# Fitting a nanobody to a bacterial prolyl isomerase

A tryptophan sits on a helix of the target, a bacterial peptidyl-prolyl cis-trans isomerase, in a site rich in aromatic rings and bordered by loops. The binder is a 126-residue nanobody.

Target sequence: MPSDKNRIYLLGLAILVGAATLYFNSKKGADFPAPSTSNQEIIVTNSASADTITTASGLQYRVLTEGSGTESPGPTNVVTVHYSGKLTNGVEFDSSYQRNQPASFPVNGVIRGWTEALQLMHVGDKWELTIPPDLGYGSRGAGNAIPPDATLIFEVELLEIK

Starting binder: QVQLVESGGGLVQAGGSLRLSCAASGLTLSNYAMAWFRRAPGKEREFVAAIGRYDGSTYYADSVKGRFTISRDHAKNTVSLQMNSLRPEDTAVYYCAANSRLFLKWSPSTSNYDYWGQGTRVTVSA

Computed backbone of the complex, before any changes:
Amino acid sequence: MPSDKNRIYLLGLAILVGAATLYFNSKKGADFPAPSTSNQEIIVTNSASADTITTASGLQYRVLTEGSGTESPGPTNVVTVHYSGKLTNGVEFDSSYQRNQPASFPVNGVIRGWTEALQLMHVGDKWELTIPPDLGYGSRGAGNAIPPDATLIFEVELLEIK
Amino acid sequence: QVQLVESGGGLVQAGGSLRLSCAASGLTLSNYAMAWFRRAPGKEREFVAAIGRYDGSTYYADSVKGRFTISRDHAKNTVSLQMNSLRPEDTAVYYCAANSRLFLKWSPSTSNYDYWGQGTRVTVSA
């Protein structure tokens, strides 16, 4: 679990190297002892792709489409997005594309990984987010759909800042 | 079948209090971000209050901050809205709603909520 006592905010575009992998989550963690949360005590720049960025919080993102906007939303702005979400095993749990209906909400009305990512994005951006458990649902998960300590993968397309 | 059922509405004088309750069947409320919306006569539904699914964090519309308190009782599988210092402007049908979207803690947009109750009427007389 990232330390809340270390509120060291680095610029969201920190220089990143390495492969974007939760290497400690590569064990057979569902039925076997997983590495403890201590395996997440550091920000690991271990992307397998040269275009993946890891921020100081451990949020990882990859730009899929670069928009033409120059301003990012603040935490109280309302944004409109298209999105899809899946687990690391590829199981999709939600998609606004499937409903053909964008979602609108305050930037501070979402999980921490999304709140950080949206404030770095500009209108027209589409990003792939890899959200570690500490920035998502932690050790509790969310019902049967999101197991404990799950990493979430989202595609987020920022359509509008209101 | 999923059902949300509101109760506790009624007629109350300005300055008074009411407590609304939302009981759920067919879903476990701790797995959902829950909210109250209201619809005054001739208007669209508007956001009132929300409670997050895992941390119990709460969010309020500016018009009700300091007067209304949302809470959850996991044992009874209910969400409640304590409404104090009521004003005639609080007159509305109040709806309970549940949001299953995993990234979202709260939203003023009704389109983000998957399940809705039938509503309970609150009338605040001058």

Residues are numbered sequentially along each chain, without an antibody scheme. The tryptophan is target W114, and it meets F103 in the binder's CDR3 loop. All structures and binding changes here are computed, not measured. Each design mutates the current lead, the best so far, and is compared with it.

## 1. N99→S and K105→L

Q: Are N99→S and K105→L expected to increase the binder's affinity for the target?

A: Yes, an increase is expected, and both CDR3 mutations are carried forward. Binder L105 keeps the lysine's backbone hydrogen bond to target G109 and its packing against G109 and V110, and also reaches I111. Leucine plausibly suits this nonpolar patch better than a charged side chain. Binder position 99 makes no steady contact either way, but may share the credit.

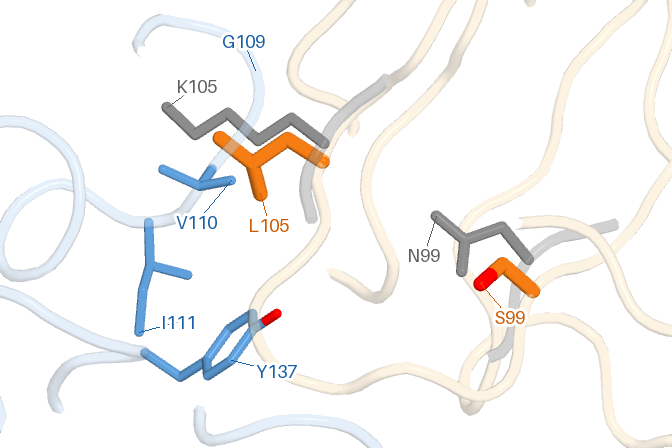
K105→L and N99→S, with old side chains gray, new ones orange, and target G109, V110, I111 and Y137 blue. Here and below, any dashes link polar atoms that lie close in one sampled model; the text goes by what most predictions agree on, which may be fewer bonds.

## 2. Y54→S

Q: Is the Y54→S variant a weaker or stronger partner for the target?

A: Stronger, by prediction, and it becomes the current lead. The CDR2 tyrosine rests against target R140, whereas serine touches target Y137 and A142 and hydrogen-bonds to the G141 backbone. A small polar side chain may fit closer to this loop.

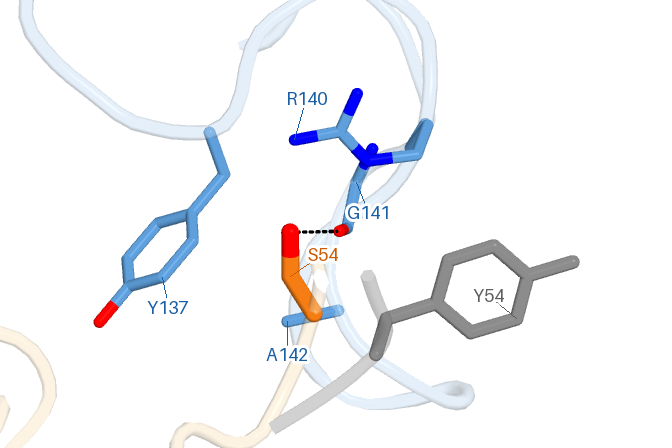
Y54→S with target Y137, R140, G141 and A142.

## 3. L102→P and F103→P

Q: Would L102→P with F103→P hurt the binder's grip?

A: Yes, predicted binding weakens greatly. Binder P102 still touches target F93 and I146 and adds D94, while binder P103 keeps its aromatic neighbours but loses target V110. These modest shifts hardly explain the drop, though consecutive prolines may strain CDR3.

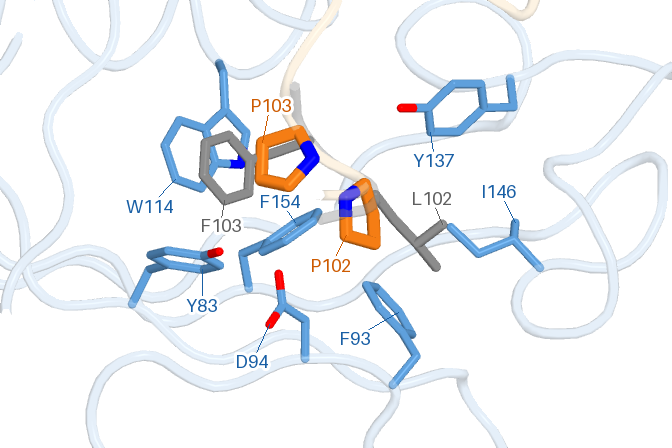
L102→P and F103→P with target Y83, F93, D94, W114 and I146.

## 4. F103→P

Q: Is F103→P alone expected to increase affinity?

A: No; little change is expected, and the current lead stays. Proline loses target V110 but retains Y83, F105, W114, F154 and the backbone hydrogen bond to I111, so its nonpolar ring seems an adequate substitute. This traces the previous loss to L102→P, alone or through the pairing of prolines.

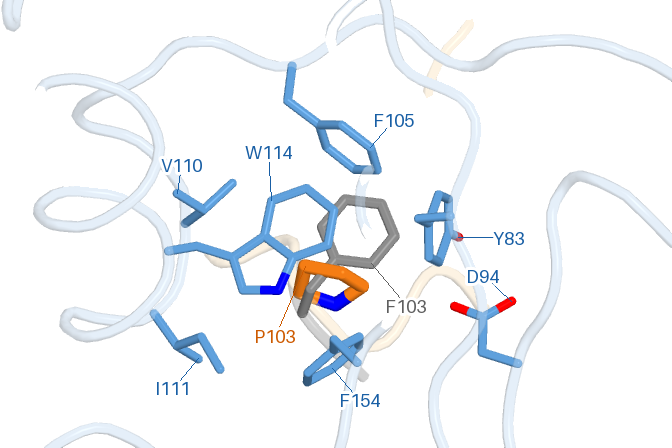
F103→P with target Y83, F105, V110, I111, W114 and F154.

## 5. Y32→D

Q: Does Y32→D make a weaker or stronger partner?

A: Much weaker, according to the prediction. Neither residue at this CDR1 position steadily touches the target, and binder R53 loses contact with target A142. That explains little; perhaps the tyrosine supports the binding loops from within the nanobody.

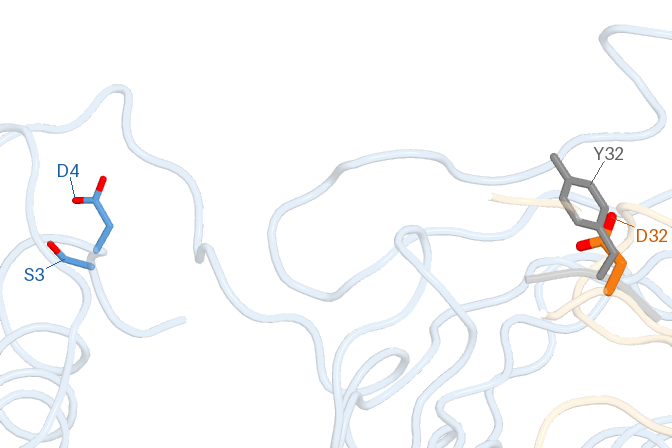
Y32→D with target S3 and D4.

## 6. G26→H

Q: Would G26→H loosen the binder's hold?

A: No, modelled binding holds about steady, and the current lead stays. Neither glycine nor histidine at this CDR1 position has a lasting contact with the target, which probably explains the tolerance.

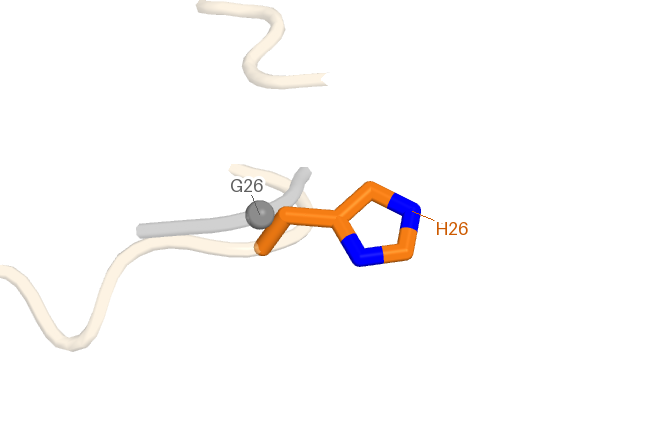
G26→H, with no target residue close enough to draw.

## 7. F103→P and S109→D

Q: Are F103→P and S109→D expected to raise affinity?

A: No; it is expected to stay about the same, and neither is kept. Binder P103 holds on to target Y83, W114, F154 and the I111 backbone, while giving up V110 and F105. Binder R101 picks up target F105, which may compensate. Binder position 109 only grazes target S104, as serine or aspartate.

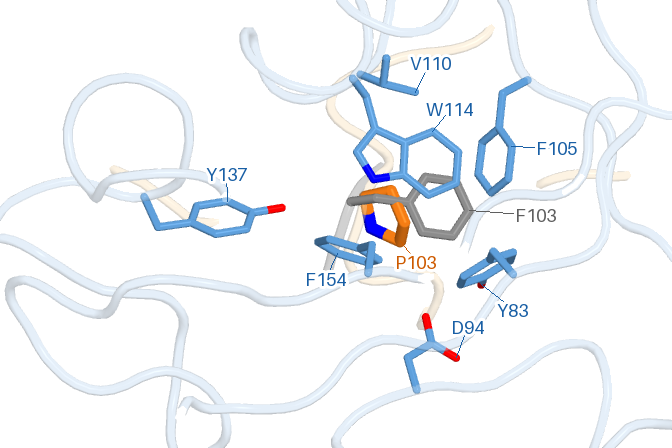
F103→P with target Y83, F105, V110, W114 and F154.

## 8. R53→W, L105→P and N112→D

Q: Is the variant with R53→W, L105→P and N112→D a weaker or stronger partner?

A: Far weaker in the prediction, which yields no reliable placement of the binder. In the current lead, binder R53 hydrogen-bonds to target Y137, binder L105 to the target G109 backbone, and binder N112 to the target S104 backbone. Tryptophan changes the shape, proline lacks a backbone NH, and aspartate lacks asparagine's donor group. Any of these could contribute.

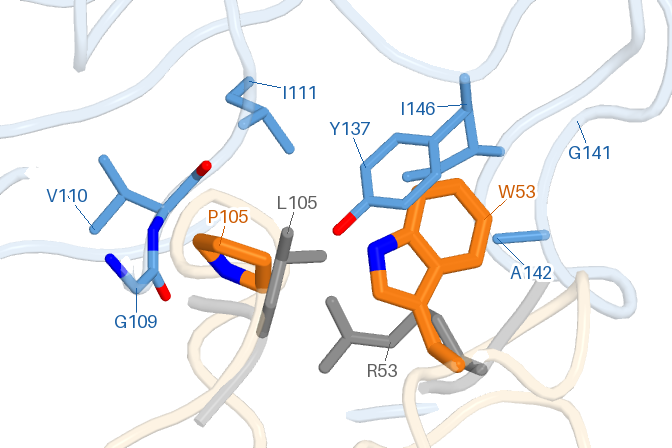
R53→W and L105→P laid onto the earlier design's pose, with target G109, V110, I111, Y137 and A142.

## 9. L105→Y and S109→Q

Q: Would L105→Y with S109→Q hurt the binder's grip?

A: Yes, binding is predicted to weaken. Binder Y105 keeps the backbone bond to target G109 and contact with V110 and I111, but trades packing on G109 for Y137. Binder Q109 settles against target S104. Tyrosine may be too bulky for its patch, though the two mutations are not separated.

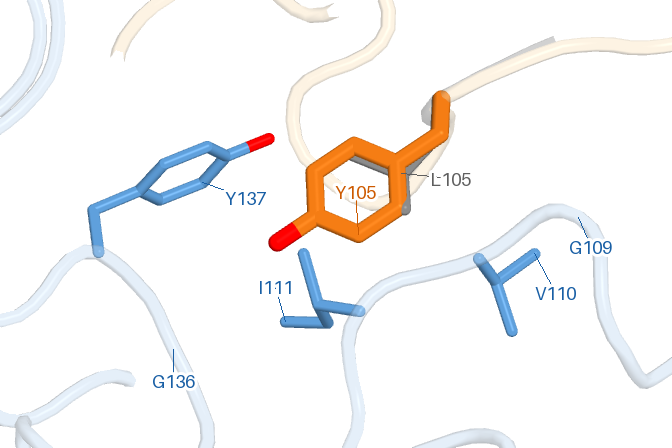
L105→Y with target G109, V110, I111, G136 and Y137.

## 10. L105→Q

Q: Is L105→Q expected to increase affinity?

A: No; a decrease is expected. Glutamine preserves the backbone bond and the contacts with target G109 and V110, but misses I111, just as the starting lysine does. This single mutation supports the inference that the patch prefers a branched, nonpolar side chain.

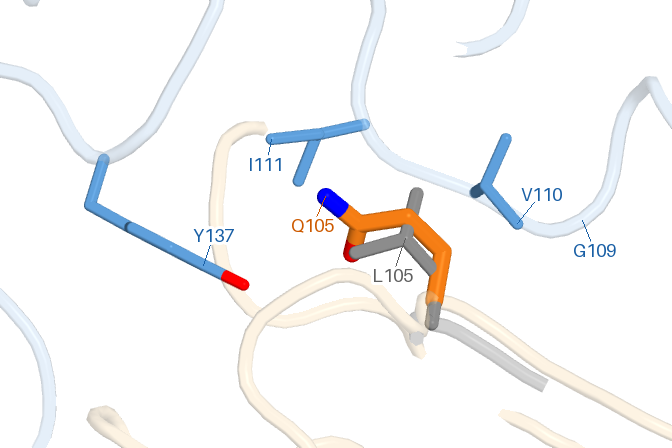
L105→Q with target G109, V110, I111 and Y137.

## 11. D55→Y, L104→N and W106→T

Q: Do D55→Y, L104→N and W106→T make a weaker or stronger partner?

A: A far weaker one is predicted, and it docks differently. Binder W106 lies against target P106 and G109 and shares a backbone bond with G109; threonine merely brushes target A142 and G143. Binder position 104 swaps light, largely nonpolar contacts for target D94 and R99, and binder position 55 drifts from near target R140 toward Q101. Losing the broad tryptophan ring may unseat CDR3, but no mutation can be singled out.

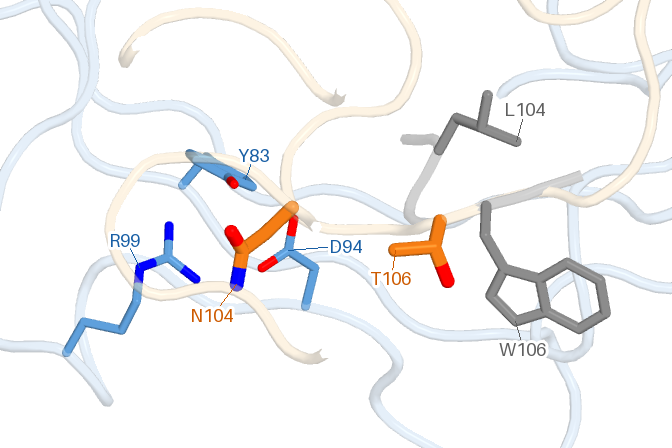
L104→N and W106→T, the old binder laid onto the new pose, with target Y83, D94 and R99.

## 12. G26→H, R101→Y and L102→V

Q: Would G26→H, R101→Y and L102→V together hurt the binder's grip?

A: No, they are predicted to improve it, and all three enter the current lead. Binder R101 places a positive charge near target R99; tyrosine removes that likely repulsion and lies against target Y83 and F105. Binder V102 keeps leucine's contacts with target F93 and I146 and its backbone bond to Y137. Since G26→H alone changes little, the gain probably comes from CDR3. Y101 offers the clearest chemical reason, but is not tested alone.

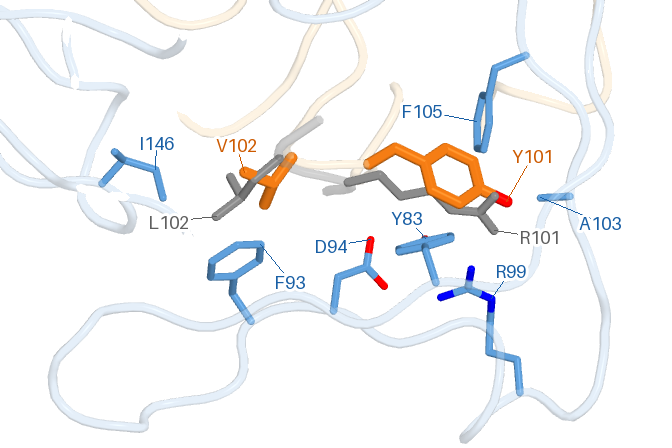
R101→Y and L102→V with target Y83, F93, R99, F105 and I146.

## 13. N31→S

Q: Is N31→S expected to raise affinity?

A: No; essentially no change is expected, so the current lead keeps N31. Both small polar residues hydrogen-bond from CDR1 to the backbone of target N144, and seem to serve equally well.

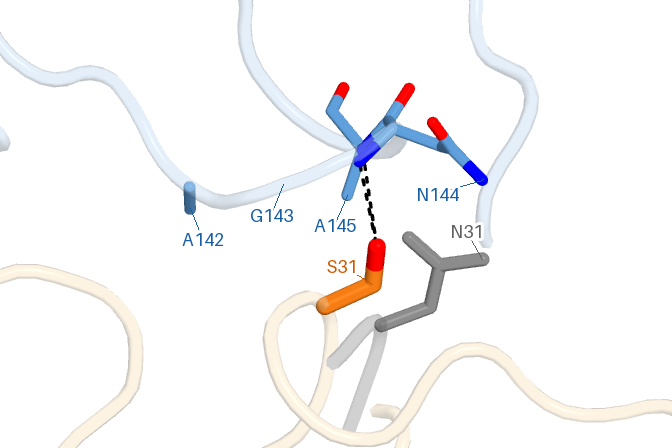
N31→S with target A142, G143, N144 and A145.

## 14. L105→D

Q: Is the L105→D variant a weaker or stronger partner?

A: Weaker, as modelled. Aspartate retains the backbone bond to target G109 and contact with V110, but loses packing against G109, I111 and Y137. A charge is probably costly on this nonpolar patch. New contacts with target R7, including a salt bridge from binder D114, do not make up the difference.

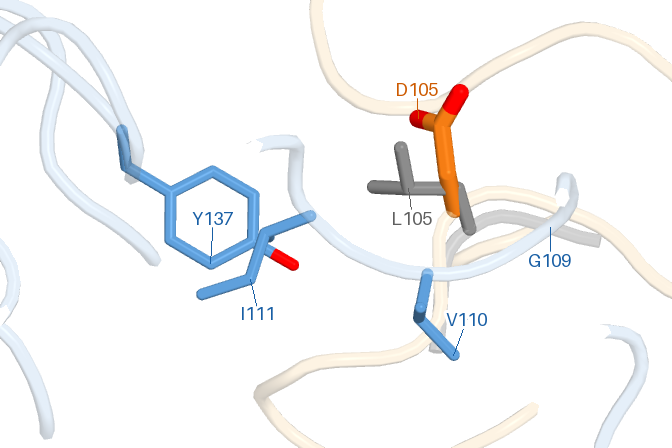
L105→D with target G109, V110, I111 and Y137.

## 15. F103→R and N112→P

Q: Would F103→R with N112→P loosen the binder's hold?

A: Yes, predicted binding falls sharply, and no dependable bound arrangement emerges. Binder F103 nestles among target Y83, F105, V110, I111, W114 and F154, where arginine would presumably bury a charge. Proline could also remove binder N112's hydrogen bond to the target S104 backbone. Either or both may be responsible.

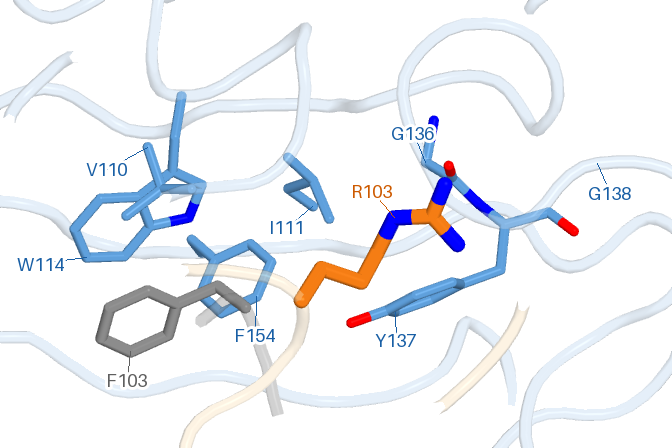
F103→R laid onto the earlier design's pose, with target V110, I111, W114, Y137 and F154.

## The best design

Design 12 is the best overall, with a confidently modelled interface and far better predicted binding than the start. It carries G26→H, Y54→S, N99→S, R101→Y, L102→V and K105→L.

Final binder: QVQLVESGGGLVQAGGSLRLSCAASHLTLSNYAMAWFRRAPGKEREFVAAIGRSDGSTYYADSVKGRFTISRDHAKNTVSLQMNSLRPEDTAVYYCAASSYVFLLWSPSTSNYDYWGQGTRVTVSA

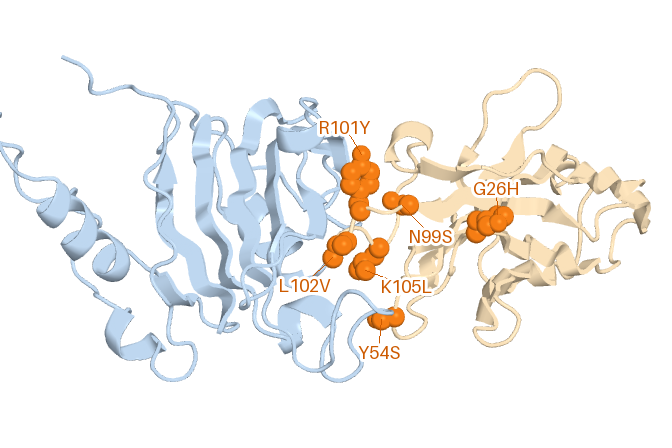
The final complex, with the target pale blue, the binder pale orange, and side chains that differ from the start as orange spheres.

## What this target wants

The predictions favor a largely nonpolar CDR3 stretch, binder positions 101 to 106, secured by backbone hydrogen bonds. They favor tyrosine at 101, leucine or valine at 102, and a nonpolar ring at 103 against target W114, with proline tolerated in place of phenylalanine. Leucine fares best of the residues tried at binder 105, and binder W106 covers the target loop around G109. At the rim, they favor serine over tyrosine at binder 54, although its contacts do not persist in the final model, and hydrogen-bonding side chains at binder 31 and 112.

The predictions argue against polar or charged side chains at binder 105, prolines at both 102 and 103, and aspartate in place of Y32. With less certainty, because the mutations come in groups, they also disfavor losing binder W106, putting a positive charge beside target R99, or burying one against target W114.